# Swapping side chains on a minibinder for a Zooshikella ganghwensis acetyltransferase

The target is an acetyltransferase from Zooshikella ganghwensis, or possibly one domain of it.

Target sequence: MSRLAIFGASGHGKVIADIATKLGKWLEIDFFDDRYPKITKIGPWSIIGNSDSLKEYLGFYSGVIIGIGDNSVRYQKHNLFTSIGAKLVNIIDPSANISSFTCLGTGVVVMPGAVINIGAKISDACIINSNSVVEHDCTLNRSAHLSPGACLAGGVTIGNRSWIGAGSVVRQCITITDDVVIGAGSVVVNNIDESGIYMGTPVTKLKK

Starting binder: SVVSEEEQEEIKIVIKPIMKIIKRILKKLKGKDNPASNKLVTILMAIDFSLKLLLEEDNIDEFLNQ

In silico complex, binder last:
Amino acid sequence: MSRLAIFGASGHGKVIADIATKLGKWLEIDFFDDRYPKITKIGPWSIIGNSDSLKEYLGFYSGVIIGIGDNSVRYQKHNLFTSIGAKLVNIIDPSANISSFTCLGTGVVVMPGAVINIGAKISDACIINSNSVVEHDCTLNRSAHLSPGACLAGGVTIGNRSWIGAGSVVRQCITITDDVVIGAGSVVVNNIDESGIYMGTPVTKLKK
Amino acid sequence: SVVSEEEQEEIKIVIKPIMKIIKRILKKLKGKDNPASNKLVTILMAIDFSLKLLLEEDNIDEFLNQ
Repeated sequence: MSRLAIFGASGHGKVIADIATKLGKWLEIDFFDDRYPKITKIGPWSIIGNSDSLKEYLGFYSGVIIGIGDNSVRYQKHNLFTSIGAKLVNIIDPSANISSFTCLGTGVVVMPGAVINIGAKISDACIINSNSVVEHDCTLNRSAHLSPGACLAGGVTIGNRSWIGAGSVVRQCITITDDVVIGAGSVVVNNIDESGIYMGTPVTKLKK
Repeated sequence: SVVSEEEQEEIKIVIKPIMKIIKRILKKLKGKDNPASNKLVTILMAIDFSLKLLLEEDNIDEFLNQ
């Protein structure tokens, strides 16, 4: 069946459905969300079940993708569906420019205008958002999110579930550990080896 | 309540055969990959799961008011 299941009826899920429509390989796109039946529609698409019903009807879907913006929740759901045999697919906008010499995992979303250069390694469930840049030899670990317009210079490593804020830039050969949030419009010039929220030009750790 | 306990039991007795029919139709549609069949599969999946939720509900009145 040329059917795509999107788990998570969010703004992110809606963007995924729009890209999948542009790709033209999916005859049907169905949403699943654990709020069902309290919510039944998202944009022009129907929400037809929850986690349990997607598990039951998994054999009707040739592709599954998680439409949840939160990095930890997306990673959890990606792993859940992978463990029960779902075909986690990549959804890549036609306008994205991706080198043929890259390594992409599963469940990866690449938004319009994104660039992924030679030698990059993109792990499962990553989001490479609109007009963001992954330069040569970068590594994005599982469920990392590169927000719109964010730019990673060459040889950057991003930890699991870390989130690079919109329009932020990361200097070459920087390592950012797991569970780091970089605020919008920030400049990262030194390694970040402690989880937490950082912002500024250059970034400093945000005090709570 | 809108639905008596006896009526709730009668509703659940009817639901099980309907779900079996839907699952049989879904099985026949599996592998048919055209726009009409795919829309029908979506509709039948939604109906089947809604019926499953109703069958598992202890209080049908509360479920129907959601």

Every structure and binding effect here is a computed prediction, and none is an experimental finding.

## Lys30Arg/Asp33Ser/Ala46Ser/Gln66Lys

The starting binder is our template. Its Lys30 rests on target Gly59 and Phe60, Asp33 touches Met1 and hydrogen-bonds to Ser2, Ala46 meets Ile48, and Gln66 grazes Pro37. Do these swaps help or harm binding?

Prediction: They harm it.

Arg30 and Ser46 keep the old contacts, while Lys66 has no steady partner. Ser33 loses the bonds to target Ser2, a plausible cost, and binder Asn38 and Thr42 also lose some packing.

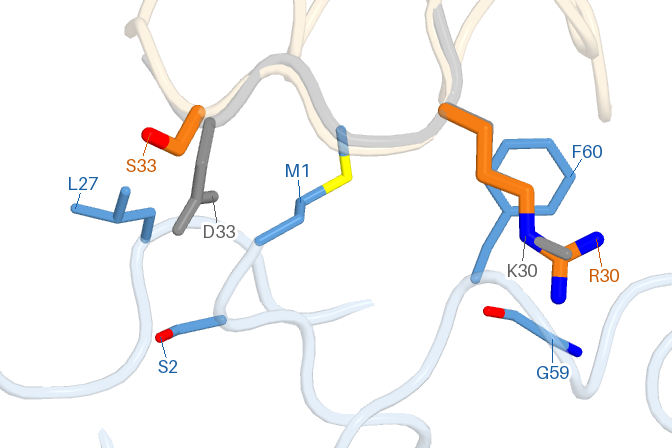
Lys30Arg and Asp33Ser near target Met1, Ser2, Gly59 and Phe60, with old side chains gray, new ones orange and target residues blue. Throughout, dashed lines are the polar contacts of just the one model drawn; a bond that most other predictions lack is treated as absent in the text.

## Lys30Glu/Lys52Arg

Binder Lys30 lies in a loop against target Gly59 and Phe60, while Lys52, in the second helix, only brushes Glu56. What is the effect on binding?

Prediction: Strongly unfavourable.

No reliable pose emerges, so there are no contacts to explain the result. Glutamate may suit this acid-rich face poorly, but its effect can't be separated from that of Arg52.

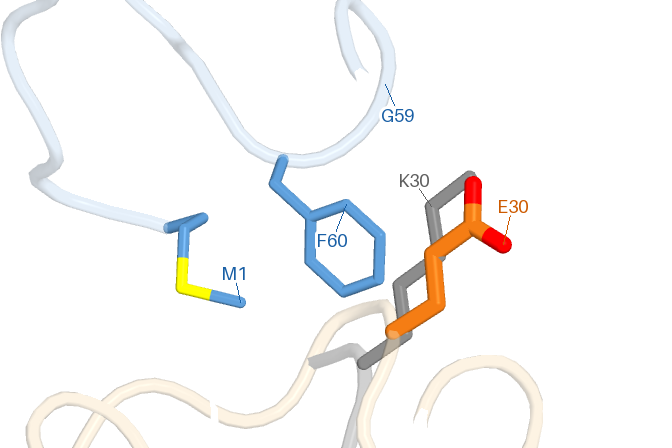
Lys30Glu with target Met1, Gly59 and Phe60.

## Lys30Arg/Asn34Ser

Alongside binder Lys30's contact with target Gly59 and Phe60, loop residue Asn34 skims Leu27. What is the binding outcome?

Prediction: Impaired binding.

Arg30 adds a hydrogen bond to the target's Gly59 backbone, and Ser34 has no lasting contact. Binder Asp33 loses its bond to the Ser2 backbone, and Asn38 and Thr42 lose packing, which may outweigh the gain.

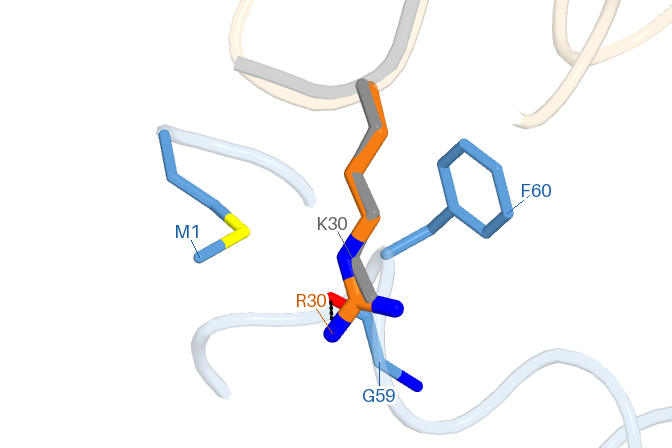
Lys30Arg beside target Met1, Gly59 and Phe60.

## Asn38His/Met45Ile/Ala46Gly/Phe49Ser

All four sit in the binder's second helix. Asn38 hydrogen-bonds to target Arg3; Met45 lies against Ile48, Tyr57, Phe60 and Tyr61; Ala46 touches Ile48; and Phe49 covers Tyr36, Gly49, Asn50 and Ser53. What happens to binding?

Prediction: It improves, and this mutant becomes the template.

His38 keeps the Arg3 bonds and adds packing with target Met1 and Leu27. Ile45 nestles against Phe32, Ile48 and Tyr57. Gly46's backbone bonds to Tyr36, and Ser49 bonds to Ser53 and the Ile48 backbone. Smaller side chains may let the helix settle closer, though no single swap can take the credit. The gain comes despite binder Asp33 losing its hold on Met1 and Ser2.

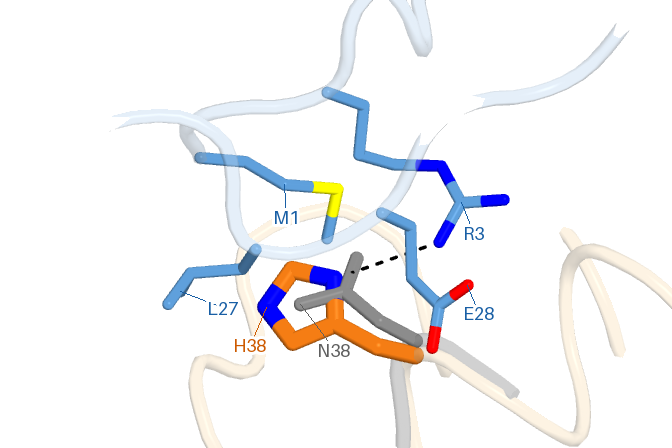
Asn38His among target Met1, Arg3, Leu27 and Glu28.

## Lys32Ser/Thr42Tyr

Binder Lys32 just reaches target Met1. Thr42 hydrogen-bonds to Arg3 and Asp30 and leans on Ile48. Does this pair make a better binder?

Prediction: No, a much worse one.

Ser32 remains marginal. Tyr42 bonds to target Ser46 and still meets Ile48, but gives up Arg3 and Asp30. Its long ring probably carries the hydroxyl beyond the partners that threonine reaches.

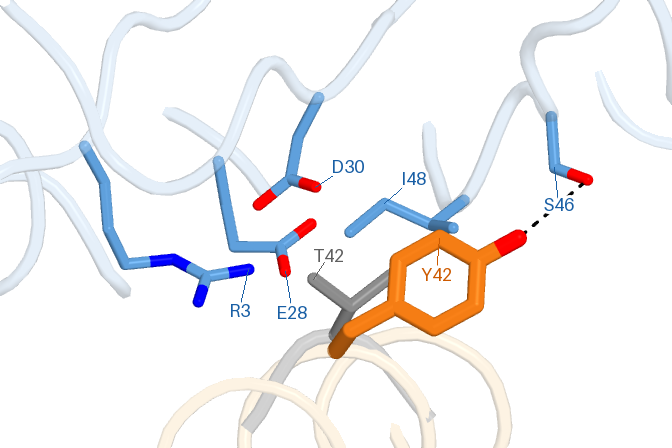
Thr42Tyr with target Arg3, Glu28, Asp30, Ser46 and Ile48.

## Asp33Glu/Ser50Tyr

In this template, binder Asp33 only grazes target Met1 and Leu27, and Ser50 hydrogen-bonds to Tyr36. Do the swaps help or harm?

Prediction: They help, and both join the template.

Glu33 restores the packing with target Met1 and the bonds to Ser2, probably thanks to its extra methylene. Tyr50 trades a hydrogen bond for contact with Pro37, and aromatic rings often sit well on proline. Binder His38 also picks up Ser2. Either swap, or both, could account for the gain.

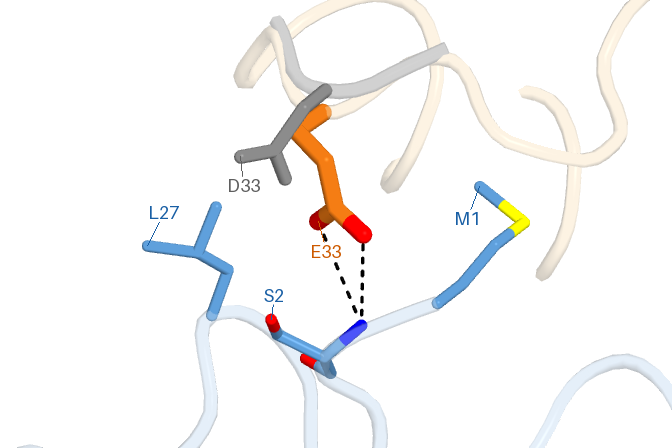
Asp33Glu near target Met1, Ser2 and Leu27.

## Leu26Glu/Thr42Tyr

Leu26, in the binder's first helix, rests on target Tyr57 and Phe60, while Thr42 links Arg3 and Asp30. How is binding affected?

Prediction: It suffers badly.

The binder adopts a different pose. Glu26 forms a salt bridge with target Arg3 but sits near the like charges of Glu28 and Asp30, and Tyr42 moves to Phe32, Ile48 and Tyr57. Losing both a hydrophobic contact and threonine's bonds likely unseats the original arrangement.

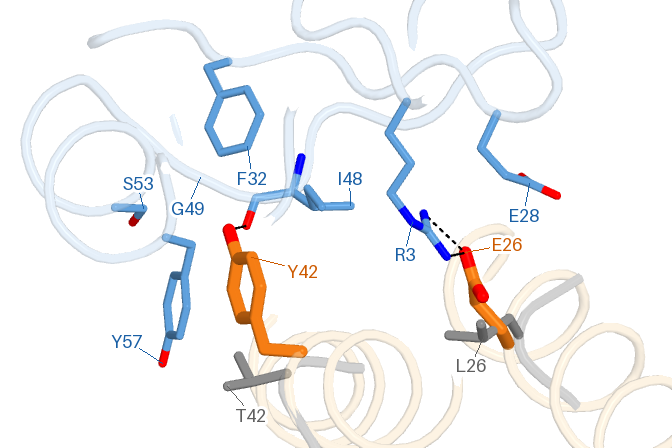
Thr42Tyr and Leu26Glu near target Arg3, Glu28, Phe32, Ile48 and Tyr57, with the template overlaid on the mutant's pose.

## Glu33Lys/Ile45Lys/Gly46Ser/Ser49Leu

Binder Glu33 holds target Met1 and Ser2, and Ile45 sits among Phe32, Ile48, Tyr57 and Tyr61. Gly46 bonds to Tyr36, and Ser49 to Ile48 and Ser53. What is the outcome for binding?

Prediction: Severely impaired binding.

The mutant finds no dependable pose. Burying lysine in a hydrophobic patch is a likely problem, though the charge reversal at binder position 33 and the added bulk at 46 and 49 could all contribute.

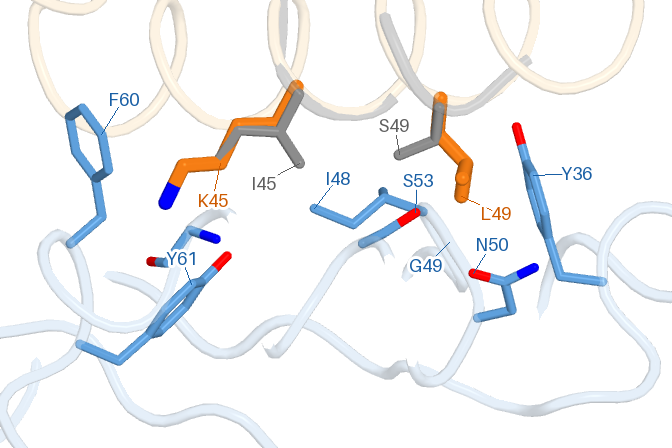
Ile45Lys and Ser49Leu near target Tyr36, Ile48, Ser53 and Tyr57, with the mutant overlaid on the template's pose.

## Leu29Tyr/Leu53Asp

Binder Leu29 brushes target Met1, and Leu53 lies against Tyr36 and Pro37. What happens to binding with this pair?

Prediction: It gets weaker.

Tyr29 stays peripheral, while Asp53 only skims target Tyr36, Pro37 and Asn50. A short, charged side chain probably covers those rings less well than leucine. Binder Ile45 gains contact with Phe60, apparently without making up the difference.

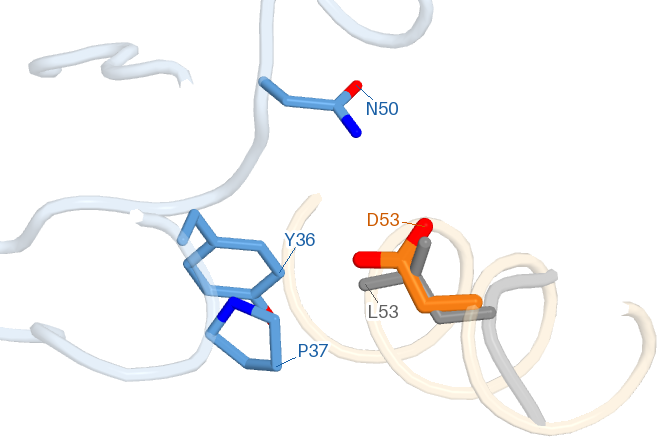
Leu53Asp beside target Tyr36, Pro37 and Asn50.

## Lys23Met/Ser49Tyr

Binder Lys23 forms a salt bridge with target Glu56, and Ser49 bonds to Ser53 and the Ile48 backbone. Is this mutant a better binder?

Prediction: No, a worse one.

Met23 gives up the salt bridge and hardly reaches target Tyr57. Tyr49 spreads over Tyr36, Asn50, Ser53 and Tyr57 and bonds to Asn50, but loses serine's bonds. Its bulk may shift the binder, since Leu26 leaves Tyr57 and Ile45 trades Phe32 for Phe60.

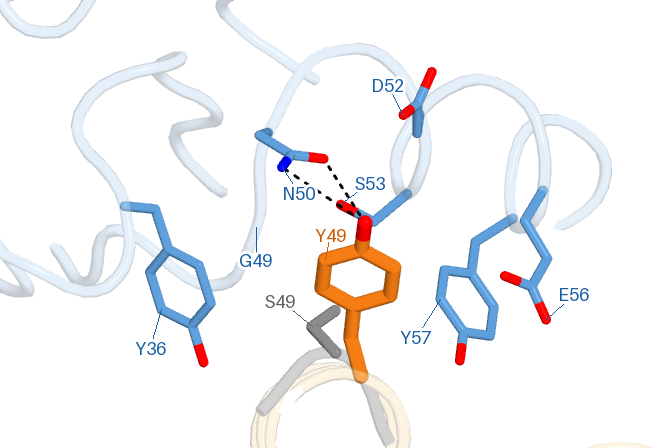
Ser49Tyr among target Tyr36, Asn50, Ser53 and Tyr57.

## Ile45Ser/Leu53Ile

Binder Ile45 fills the patch formed by target Phe32, Ile48, Tyr57 and Tyr61, and Leu53 covers Tyr36 and Pro37. Does the change help or harm binding?

Prediction: It harms it greatly.

No trustworthy pose is found. Small, polar serine would leave the hydrophobic patch unfilled, making it a likelier cause than the conservative swap at binder position 53.

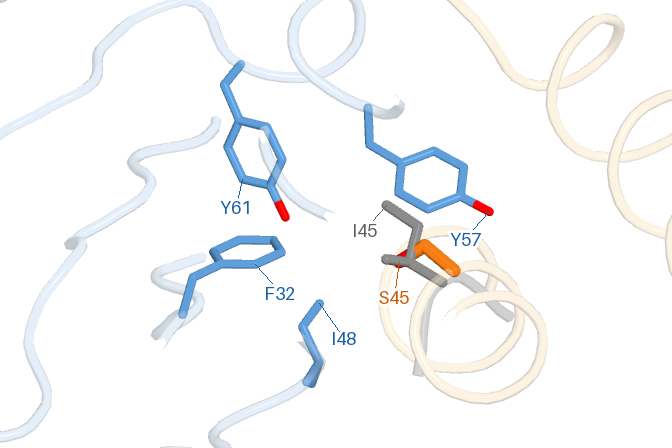
Ile45Ser with target Phe32, Ile48, Tyr57 and Tyr61.

## Lys30Glu/Gly31Asn/Glu33Asn/His38Thr

Binder Lys30 meets target Gly59 and Phe60, Gly31 grazes Met1, and Glu33 bonds to Ser2. His38 spans Met1, Ser2, Arg3 and Leu27. What is the effect on binding?

Prediction: Unfavourable.

Glu30 keeps only target Phe60, Asn31 has no steady partner, and Asn33 loses the Ser2 bonds. Thr38 touches Leu27 and Glu28 but holds Arg3 only through its backbone. A looser grip on the target's N-terminus may explain the decline.

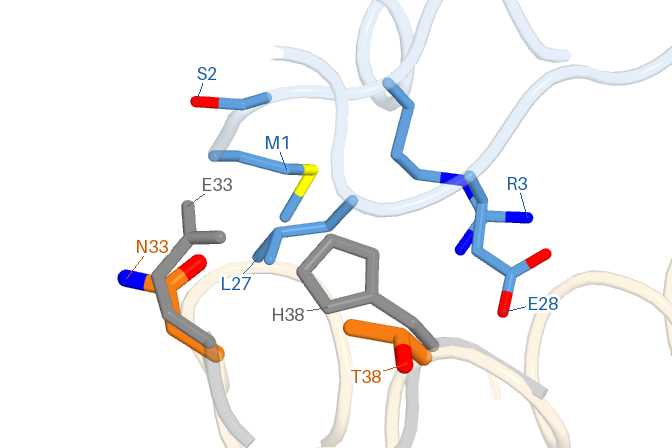
His38Thr and Glu33Asn near target Met1, Ser2, Arg3, Leu27 and Glu28.

## Glu33Tyr/Lys52Phe

Binder Glu33 touches target Met1 and bonds to Ser2, while Lys52 sits at the fringe of Asp52 and Glu56. How does binding turn out?

Prediction: It is impaired.

Tyr33 moves onto target Arg3, Phe52 makes no lasting contact, and binder His38 loses Met1. New bonds form from binder Lys23 to Tyr57 and from Thr42 to Glu28, but they seem not to replace the hold on Met1 and Ser2.

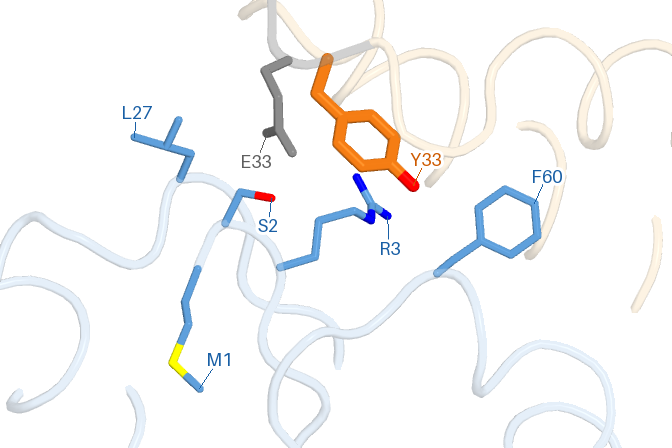
Glu33Tyr with target Met1, Ser2, Arg3, Leu27 and Phe60.

## Leu29Gly/Ser49Gln/Tyr50Asp/Phe63Thr

Binder Leu29 skims target Met1, and Ser49 bonds to Ile48 and Ser53. Tyr50 and the third helix's Phe63 both rest on Pro37. What happens to binding?

Prediction: It gets much weaker.

The mutant has no convincing pose. It removes two rings from target Pro37, enlarges binder position 49 and puts a flexible glycine in the first helix, and any of these could be responsible.

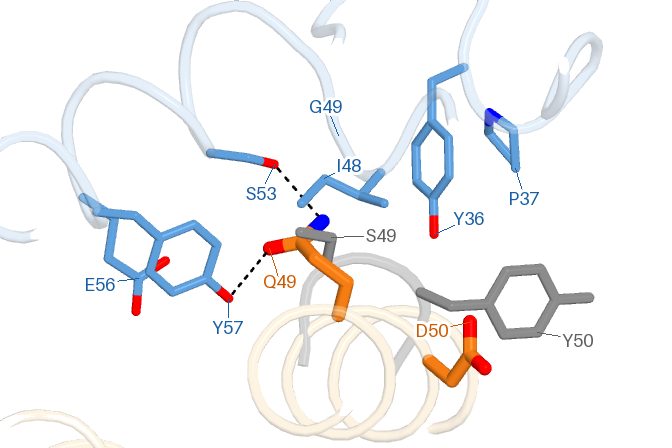
Ser49Gln and Tyr50Asp near target Tyr36, Pro37, Ile48 and Ser53.

## Ile45Phe/Lys52Leu

Binder Ile45 contacts target Phe32, Ile48, Tyr57 and Tyr61, while Lys52 lightly touches Asp52 and Glu56. Do these swaps make a better binder?

Prediction: No, a far worse one.

Phe45 exchanges target Phe32 for Phe60, Leu52 has no steady contact, and binder Thr42 loses its packing with Asp30. The starting methionine touched the same residues as Phe45, so contacts alone don't explain the drop. The rigid ring may fit poorly, or the lost positive charge may matter.

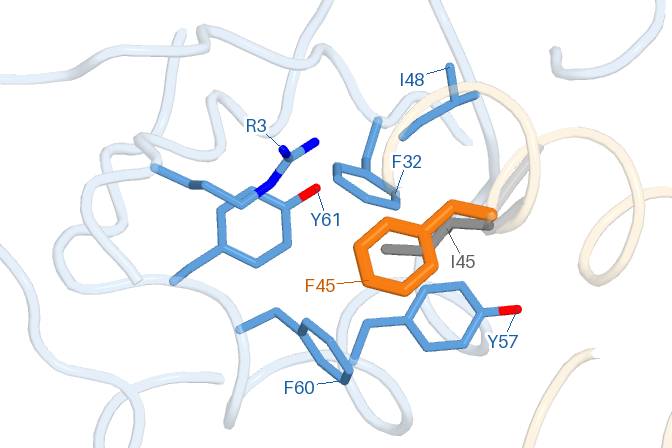
Ile45Phe among target Phe32, Ile48, Tyr57, Phe60 and Tyr61.

## Leu26Ile/Glu57Ala

Binder Leu26 lies on target Tyr57 and Phe60, whereas the binder's Glu57, in a loop, has no steady target contact. Do the swaps help or harm?

Prediction: They help, and both enter the template.

Ile26 keeps the same partners and Ala57 gains none. Binder Val41 even loses Phe60, and Ile45 loses Tyr61, so the contacts offer no clear explanation. A subtly better fit or less negative charge facing an acidic target might contribute.

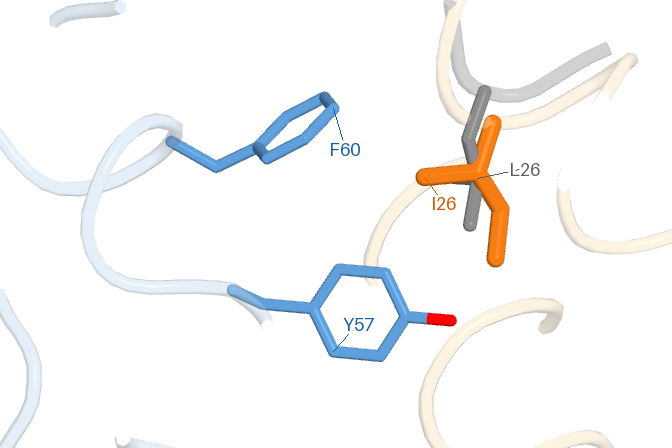
Leu26Ile against target Tyr57 and Phe60.

## Lys52Pro/Leu53Arg

Binder Lys52 brushes target Asp52 and Glu56, and its neighbour Leu53 covers Tyr36 and Pro37. What is the effect on binding?

Prediction: Strongly unfavourable.

Arg53 keeps target Pro37 and bonds to the Tyr36 backbone, while Pro52 has no lasting contact. Proline may distort the main binding helix, and farther away binder Glu33 loses its bond to the Ser2 backbone and Val41 trades Met1 for Phe60.

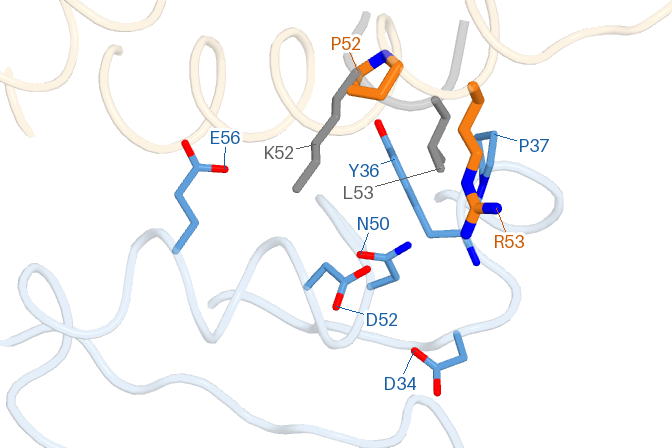
Leu53Arg and Lys52Pro near target Tyr36, Pro37, Asn50, Asp52 and Glu56.

## The best design and what the target favors

The best design carries Leu26Ile/Asp33Glu/Asn38His/Met45Ile/Ala46Gly/Phe49Ser/Ser50Tyr/Glu57Ala. It is predicted to bind far better than the start, with a confidently modelled interface.

Final binder: SVVSEEEQEEIKIVIKPIMKIIKRIIKKLKGKENPASHKLVTILIGIDSYLKLLLEADNIDEFLNQ

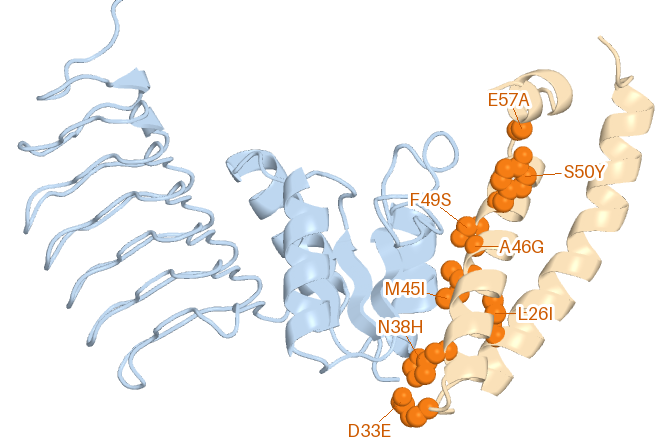
The final complex, with the target pale blue, the binder pale orange and side chains that differ from the start as orange spheres.

Because the swaps always came in groups, the preferences at single positions are inferences. Along the binder's second helix, the predictions favor a medium-sized hydrophobic residue, Ile45, against target Phe32, Ile48 and Tyr57. Small residues surround it: Thr42 bonds to Arg3 and Asp30, Gly46 to Tyr36, and Ser49 to Ile48 and Ser53.

At one end of the interface, they favor binder Glu33 and His38 for holding target Met1, Ser2 and Arg3. At the other, they favor hydrophobic cover for Tyr36 and Pro37 from binder Tyr50, Leu53 and Phe63. Binder Ile26 and Lys30 rest on target Phe60, and Lys23 pairs with Glu56.

The predictions argue against bulk at binder positions 42 and 49, polar or aromatic residues at 45, and charge at 26 or 53. They also favor keeping the lysines at 30 and 52, since every mutant that replaces either is predicted to bind worse.